Designing a nanobody against a CARD domain-containing protein

The target is a CARD domain-containing protein from the Characoidei, a group of fishes, and the sequence used may be just one domain of it. The binding site combines helical surface with neighbouring loops.

Target sequence: LSADELSKVRLELIARVSEAVLKDVIDGLRSSNPPVLTGREANQILQANQVQEDRVGQLVDMVYNKGDVASVLMISILEQKDKHLTEKLDPEVKMNFKLQNNIFPC

Starting nanobody: QVQLVETGGGLVQPGGSLKLSCAASGSILSKSLNGWYRQAPGKQRELVATMYGDVTYNSEDSVKGRFTISRDNAKNTVYLQMNSLKPEDTAVYYCNAKLFRGGIRDYWGQGTQVTVSS

In silico complex, binder last:
């Protein structure tokens, strides 16, 4: 995954993810079994960052660095929590999130 | 090509339990996003629970703490354990598998009816 592709995913989510959806996604990732995010990680995103843009950026960075399982689950939770957001995402952004698993496992 | 077959639905009293099964025709469930959805009459199909790898997620509120998704890779089967069933859980339940190989391939079962009624 190139740095340009990661930047596009980050920017699109920053532009479209609301504060309410951000909290719902973090709650979902904390409530998975096993948890994708720890309480400390959730606090880092929400409390150490005062700007919404930085919160979304850090969420995306953490999830991406945790690998395919975390990324697929975040997209699944996003789809549940804001169906219109995921329908409006650039096809290239959706492709990079979902298809990175297909590219590497093949 | 890949077929998903749900079983385990039926009529149950409020407070009862059911375990739904989704058998796949191939060894694909361990490498797919597995989900259970439901559709009540007059409503849109909604996600109930999902899992990818060994990580599971339940949808919020109405099913949290009552429904559990699991998978048996040896049997190539995904389950939905439903406890403390309520009349509002009445719906057709669908098994879904999404494979991310060469694109996104969506597979759906035909559904199994769950009815919660006195």
């Amino acid at each position: 995954l190139s740095a340009d592709e990661l930047s596009k995913v980050r920017l699109e989510l920053i532009a479209r993810v609301s504060e309410a959806v951000l909290k719902d996604v973090i709650d979902g990732l904390r409530s998975s079994n096993p948890p994708v995010l720890t309480g400390r990680e959730a606090n880092q995103i929400l409390q150490a960052n005062q700007v919404q843009e930085d919160r979304v950026g850090q969420l995306v960075d953490m999830v991406y660095n945790k690998g395919d399982v975390a990324s697929v689950l975040m997209i699944s939770i996003l789809e549940q929590k804001d169906k219109h957001l995921t329908e409006k995402l650039d096809p290239e952004v959706k492709m990079n999130f979902k298809l990175q698993n297909n590219i590497f496992p093949c | 090509q890949v077929q998903l077959v749900e079983t385990g639905g039926g009529l149950v009293q409020p407070g009862g339990s059911l375990k739904l099964s989704c058998a796949a025709s191939g060894s694909i469930l361990s490498k797919s996003l597995n989900g259970w959805y439901r559709q009540a009459p007059g409503k849109q199909r909604e996600l109930v629970a999902t899992m990818y790898g060994d990580v599971t997620y339940n949808s919020e509120d109405s099913v949290k703490g009552r429904f559990t998704i699991s998978r048996d890779n040896a049997k190539n089967t995904v389950y939905l354990q439903m406890n403390s069933l309520k009349p509002e859980d009445t719906a057709v339940y669908y098994c879904n598998a999404k494979l991310f190989r060469g694109g996104i391939r969506d597979y759906w079962g035909q559904g199994t009816q769950v009815t919660v009624s006195s």

Numbering is sequential along each chain, not by an antibody scheme. All structures and binding effects here are computed estimates that experiments would have to confirm.

At the start, the binder's CDR1 places L33 against target V72. In CDR2, Y52 meets target V69 and V72, V55 meets target P34 and V69, and T56 forms a backbone-to-backbone hydrogen bond with target N33. Binder Y57 lies against target G28 and I77 and hydrogen-bonds to target Q80, which binder S59 also touches. From CDR3, F100 and I104 both reach target K98.

Each round mutates the parent, meaning the best binder so far, and is judged against it.

Round 1. Is binding to the target diminished in the variant carrying R101T and G102L? Result: No, predicted binding is about the same. Neither CDR3 position holds a steady contact with the target before or after, although the binder settles somewhat differently. The parent is kept.

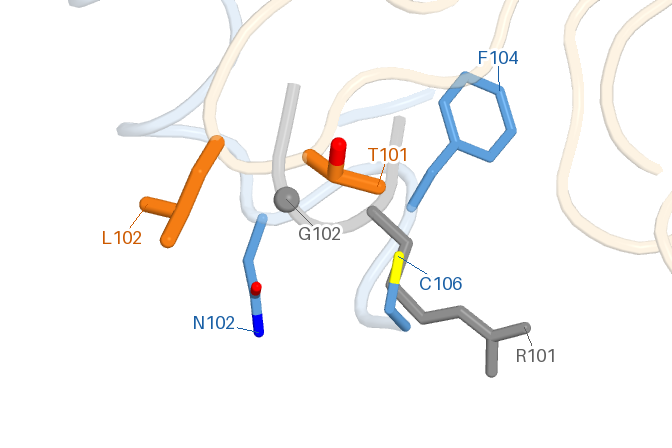
R101T and G102L with target N102, F104 and C106; in the close-ups, old side chains are gray, new ones orange and target residues blue. Only one of the repeated predictions is pictured each time, with dashes for its possible hydrogen bonds; the text goes by what most predictions agree on, which may be fewer bonds.

Round 2. With F100H, is binding tightened or loosened? Result: Seemingly neither, in the prediction. In CDR3, the phenylalanine rests against target V72, K98 and N102, whereas the more polar histidine meets target N101. The binder moves, and its I104 trades target K98 for Q100. The new contacts may offset those lost, and the parent stays.

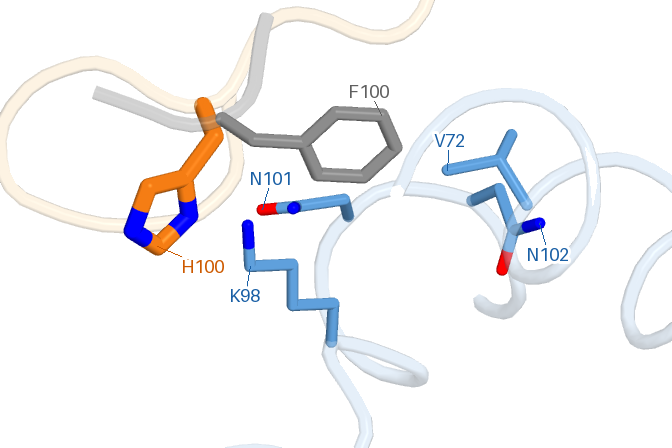
F100H with target V72, K98, N101 and N102.

Round 3. How would you characterise the impact of F100W on the bound state? Result: The modelled bound state is essentially unaltered. Tryptophan keeps target K98 and exchanges V72 and N102 for I103, which binder Y52 now touches too. There appears to be room for a larger ring but no reward for it, so the mutation is dropped.

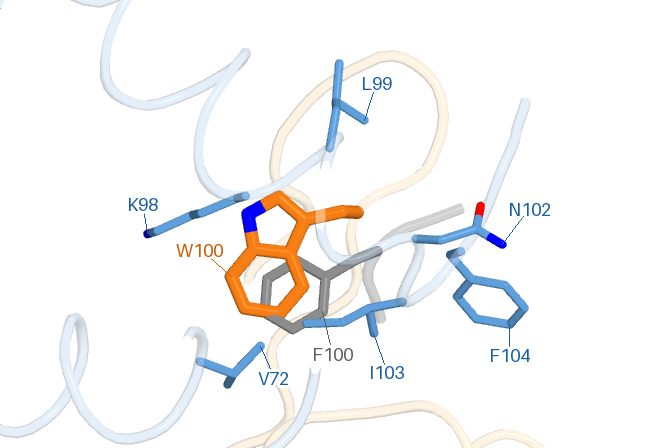
F100W with target V72, K98, L99, N102, I103 and F104.

Round 4. Does V55I diminish binding? Result: Yes, predicted binding is diminished. This CDR2 valine sits against target P34 and V69, and the isoleucine variant cannot be placed reliably on the target. Both side chains are hydrophobic and branched, so the extra carbon may be too much for a snug spot. V55 stays.

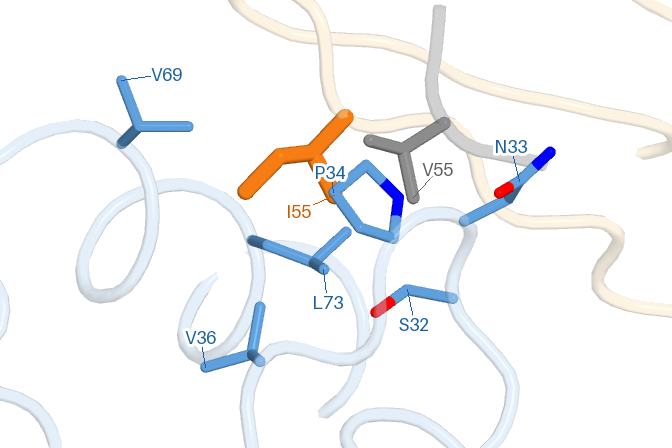
V55I with target S32, N33, P34, V36, V69 and L73.

Round 5. Does T56E tighten or loosen binding? Result: Loosened, by the look of the prediction. T56 in CDR2 bonds to target N33 through the backbone, and the glutamate variant yields no dependable bound arrangement. Glutamate could in principle make the same bond, so threonine's short, branched side chain may help hold the backbone in shape. The parent is kept.

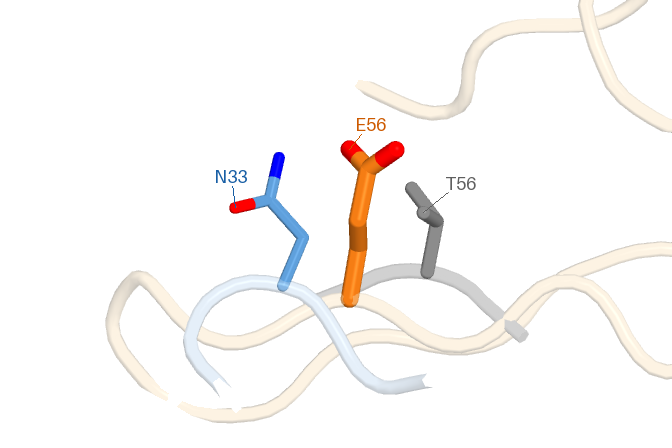
T56E with target N33.

Round 6. What is the impact of Y52V on the bound state? Result: The bound state is predicted to be stabilised. In CDR2, tyrosine touches target V69 and V72, while valine touches only V69. Losing a contact does not itself explain a gain, but a compact hydrophobic side chain may let the surrounding loop sit more comfortably. Y52V enters the parent.

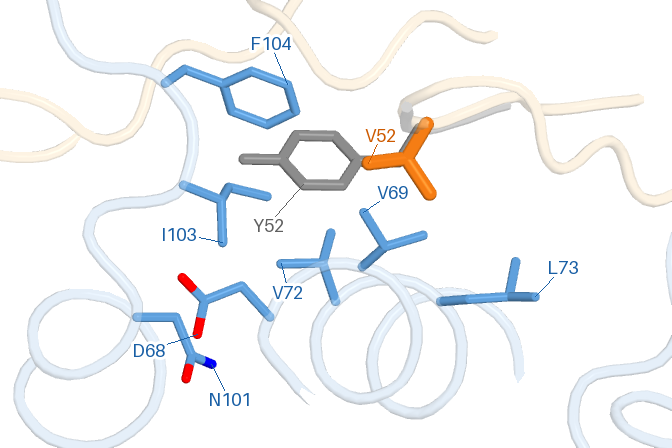
Y52V with target D68, V69, V72, L73, N101, I103 and F104.

Round 7. Is binding diminished in the Y57I variant? Result: Yes, predicted binding is greatly diminished. The CDR2 tyrosine lies across target G28, L73 and I77 and hydrogen-bonds to Q80. With isoleucine, the binder has no trustworthy placement. A side chain that branches right beside the backbone may be the wrong shape to cover this surface. Y57 stays.

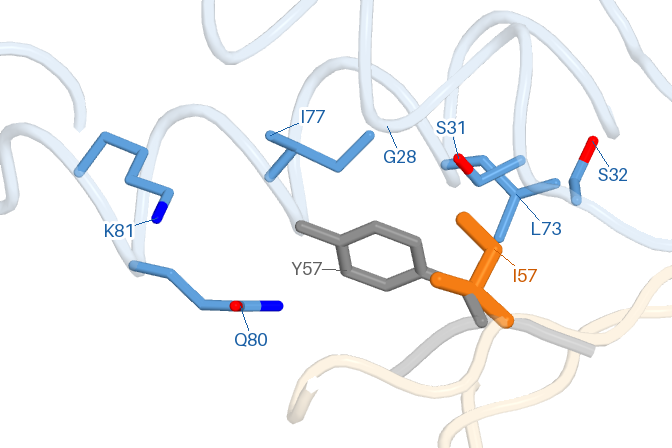
Y57I with target G28, S31, S32, L73, I77, Q80 and K81.

Round 8. With I104P, is binding tightened or loosened? Result: Neither, as far as the prediction shows. In the current parent, this CDR3 isoleucine leans on target M95, whereas proline only grazes target Q100 and N101. A hydrogen bond from binder framework residue Q44 to target K83 also disappears. Neither lost contact seems essential, and the parent is unchanged.

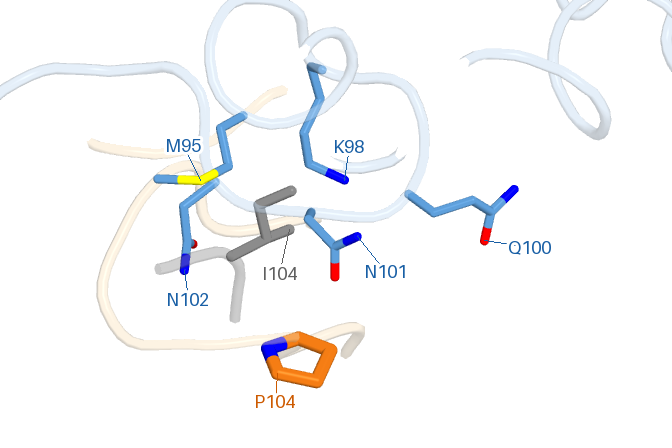
I104P with target M95, K98, Q100, N101 and N102.

Round 9. How would you characterise the effect of V52F on the bound state? Result: The modelled bound state is destabilised. Phenylalanine adds target D68 and V72 to valine's contact with V69, but binder L47 loses touch with target Q80. Valine has now outdone both tyrosine and phenylalanine, suggesting that a ring here hinders the fit elsewhere despite touching more of the target. V52 stays.

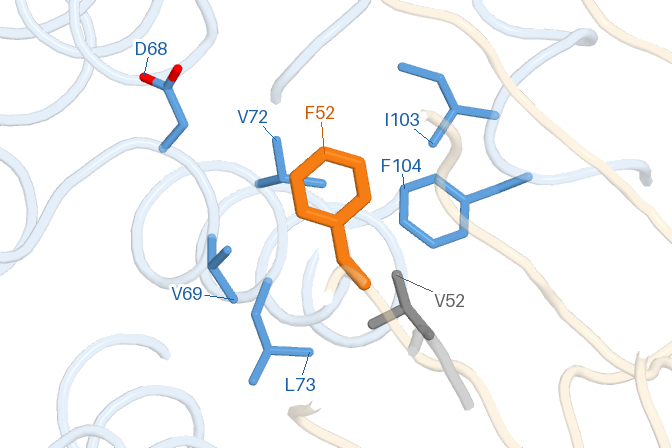
V52F with target D68, V69, V72, L73, I103 and F104.

Round 10. Does D54L diminish binding? Result: Yes, it is expected to. At this CDR2 position, aspartate and leucine alike merely brush target N33 and P34. The bond from binder Q44 to target K83 goes, but it also went in round 8 without cost, so the contacts explain little. Perhaps this exposed loop position prefers a small polar residue. The parent is kept.

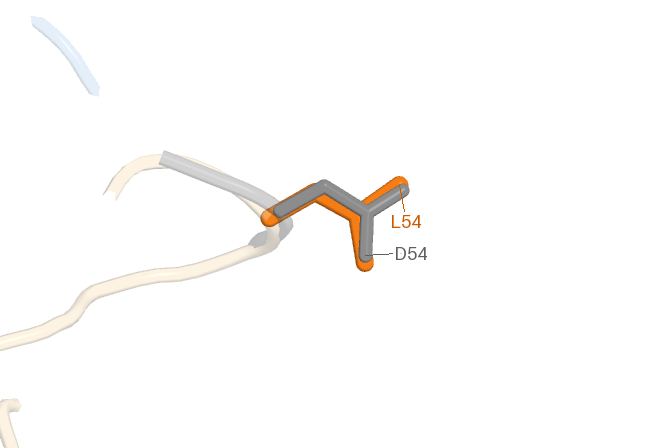
D54L, with no target residue near enough to be drawn.

Round 11. With Y57L, is binding tightened or loosened? Result: Seemingly neither, by the computed estimate. Leucine keeps target G28, L73 and I77 and adds S31, while the hydrogen bonds to target Q80 and, from binder Q44, to target K83 are lost. Leucine branches farther out than isoleucine, so the contrast with round 7 suggests that shape matters more than the tyrosine hydroxyl. The mutation is not adopted.

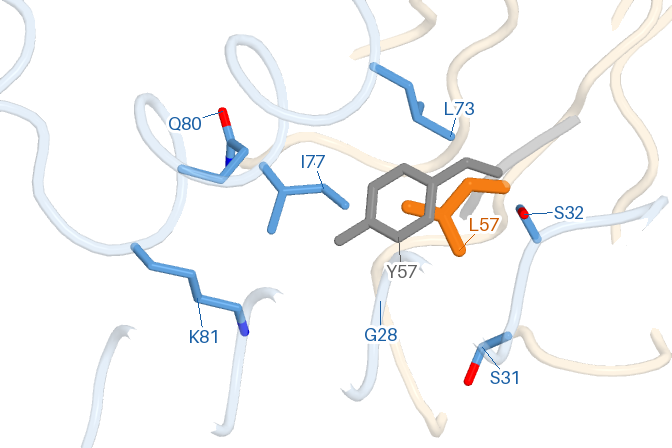
Y57L with target G28, S31, S32, L73, I77, Q80 and K81.

Round 12. How do K31R and L33K together affect the bound state? Result: It is predicted to be largely unaltered. In CDR1, arginine touches target F104 just as lysine does. The new K33 keeps leucine's contact with target V72 and adds a hydrogen bond to S76, as suits a long hydrocarbon stem with a polar tip. Binder Y57 and R101 also gain contact with target Q80 and C106, respectively. With no net benefit, neither mutation is kept.

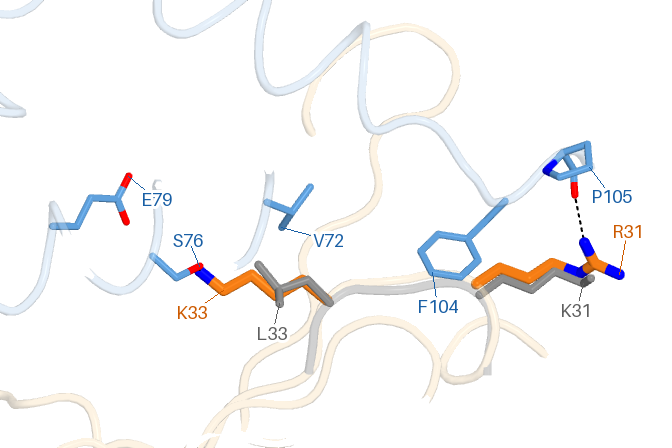
K31R and L33K with target V72, S76, E79, F104 and P105.

Round 13. Is binding diminished in the variant with T56F and R101S? Result: Yes, the prediction shows it diminished. F56 preserves the backbone bond to target N33 and also rests against that residue. S101 loses arginine's faint contact with target F104, and binder Q44 lets go of target K83. Round 5 casts suspicion on replacing T56, but the two mutations cannot be separated here. Both are dropped.

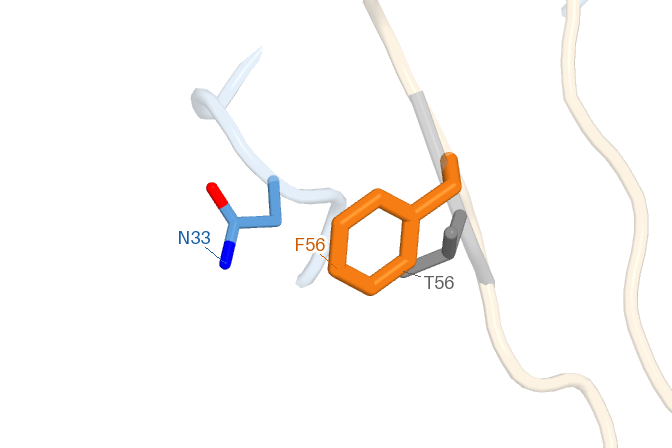
T56F with target N33.

Round 14. Does S59Y tighten or loosen binding? Result: Predicted binding hardly moves. Serine, in CDR2, touches target Q80, while tyrosine also reaches I77 and S76 and hydrogen-bonds to the latter. Binder Y57 gains target S32, and the bond from binder Q44 to target K83 is lost. The extra contacts bring no clear advantage, so S59 stays.

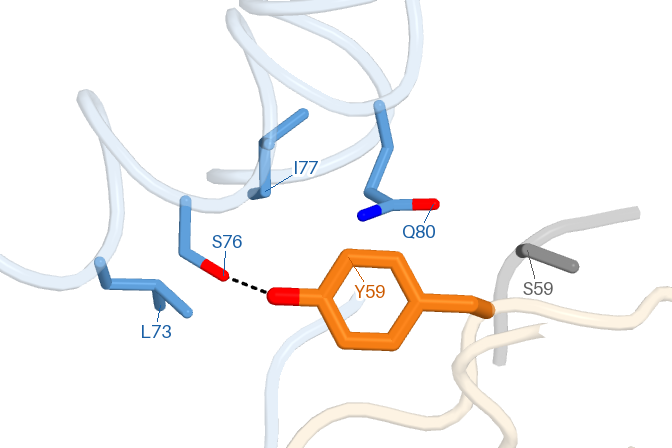
S59Y with target L73, S76, I77 and Q80.

Round 15. How would you characterise the joint impact of L33K and Y57W on the bound state? Result: The modelled bound state is stabilised. K33 exchanges leucine's contact with target V72 for a hydrogen bond to S76. W57 spreads over target G28, S32, L73, I77 and Q80, and hydrogen-bonds to the G28 backbone instead of Q80. Binder Q44 again loses target K83.

Tryptophan's broad ring and NH donor plausibly suit a surface where glycine leaves the backbone accessible. L33K brought no gain alongside K31R, which hints at W57 as the cause, but neither mutation is tested alone. Both enter the parent.

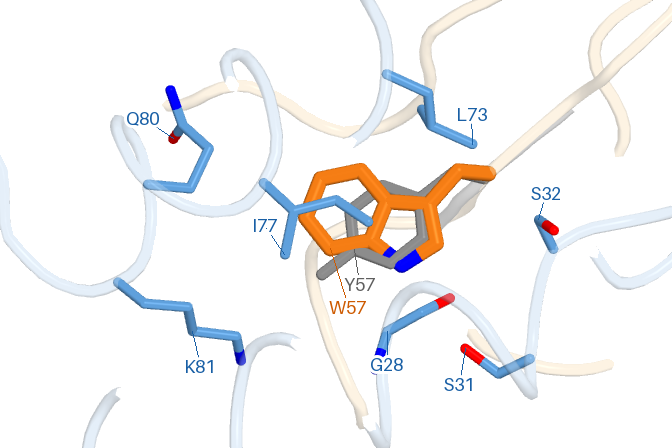
Y57W with target G28, S31, S32, L73, I77, Q80 and K81.

Round 16. Is binding diminished in the V55H variant? Result: Yes, and the predicted loss is large. Histidine keeps target P34 and V69, adds L73 and hydrogen-bonds to the P34 backbone. However, the binder is displaced, its L47 leaving target Q80 and its F100 leaving target K98. Together with V55I, this suggests that extra bulk here upsets the wider fit. V55 stays.

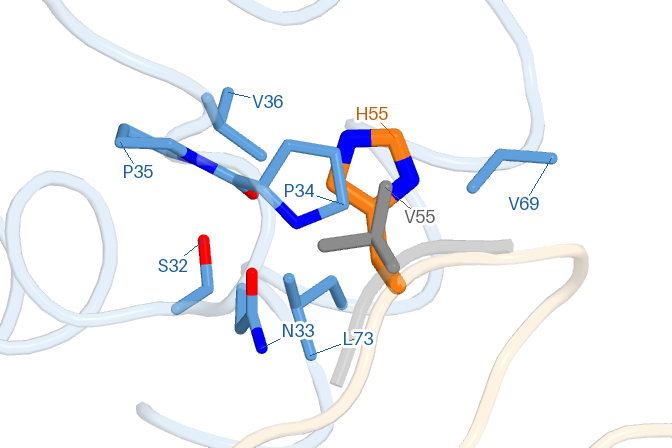
V55H with target S32, N33, P34, P35, V36, V69 and L73.

Round 17. With K98E in the binder, is binding tightened or loosened? Result: Tightened, by the look of the prediction. The CDR3 lysine makes no lasting target contact, whereas glutamate forms a salt bridge with the target's own K98. Binder K33 also picks up target V72, while binder L47 loses target Q80. Replacing a like charge with an opposite one probably accounts for the gain. K98E enters the parent.

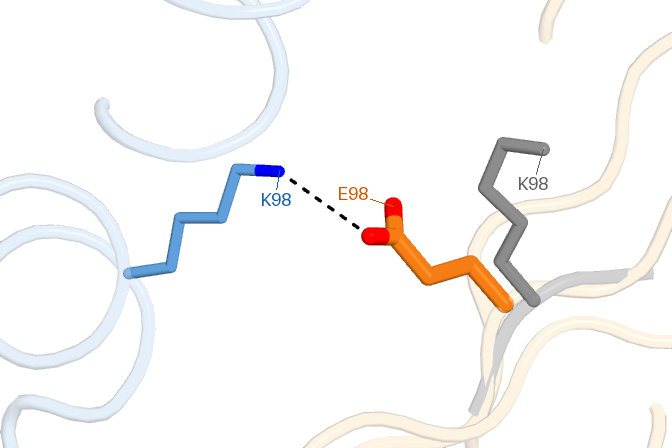
Binder K98E with target K98.

Round 18. What is the impact of D54N on the bound state? Result: The computed bound state is about the same. Asparagine, like aspartate, only skims target N33 and P34. Read alongside D54L, this suggests that a small polar side chain matters more here than a negative charge. The parent is kept.

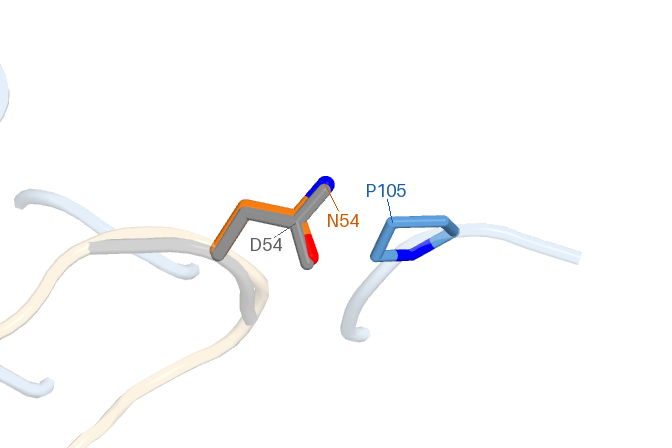
D54N with target P105.

Round 19. Does F100V diminish binding? Result: No, predicted binding is essentially undiminished. Valine keeps phenylalanine's contacts with target V72, K98 and L99 and gives up only F104. Histidine and tryptophan were also tolerated on an earlier parent, so this position seems undemanding about size. F100 is retained.

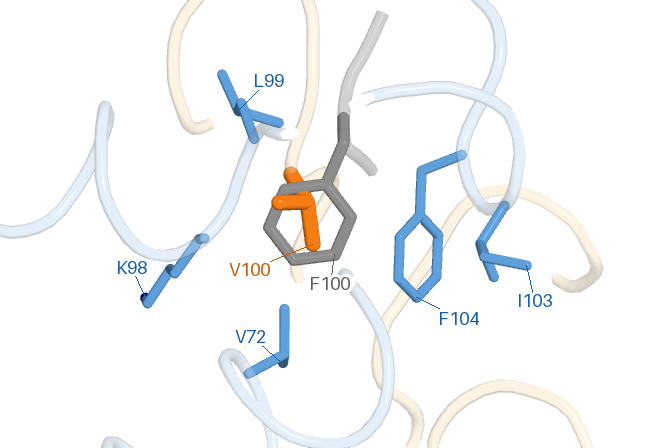
F100V with target V72, K98, L99, I103 and F104.

The best design overall carries L33K, Y52V, Y57W and K98E. It is predicted to bind far better than the starting nanobody, though its modelled interface is only moderately certain.

Final nanobody: QVQLVETGGGLVQPGGSLKLSCAASGSILSKSKNGWYRQAPGKQRELVATMVGDVTWNSEDSVKGRFTISRDNAKNTVYLQMNSLKPEDTAVYYCNAELFRGGIRDYWGQGTQVTVSS

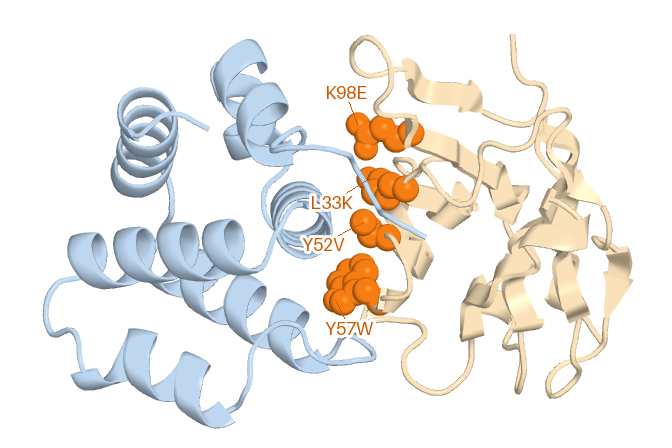
The whole final complex, with the target pale blue, the binder pale orange and the side chains that differ from the start as orange spheres.

What does this target want from a binder? The predictions favor a CDR2 shaped closely to its hydrophobic surface. Compact valines suit binder positions 52 and 55: in the final model V52 meets target V69, V72, L73 and F104, and V55 meets target P34 and V69. Position 57 does best with a broad tryptophan covering target L73 and I77 and bonding to the G28 backbone, in combination with a lysine at 33 that reaches target S76. Threonine is favored at 56, where the backbone pairs with target N33, and a small polar residue at 54.

In CDR3, the predictions favor glutamate at 98, opposite target K98. Positions 100 and 104 add hydrophobic contact but tolerate the substitutions tried. The changes to avoid are aromatic rings at 52, larger side chains at 55, isoleucine at 57, leucine at 54 and glutamate at 56. On this surface, added contacts seem to help predicted binding only when the rest of the binder stays well seated.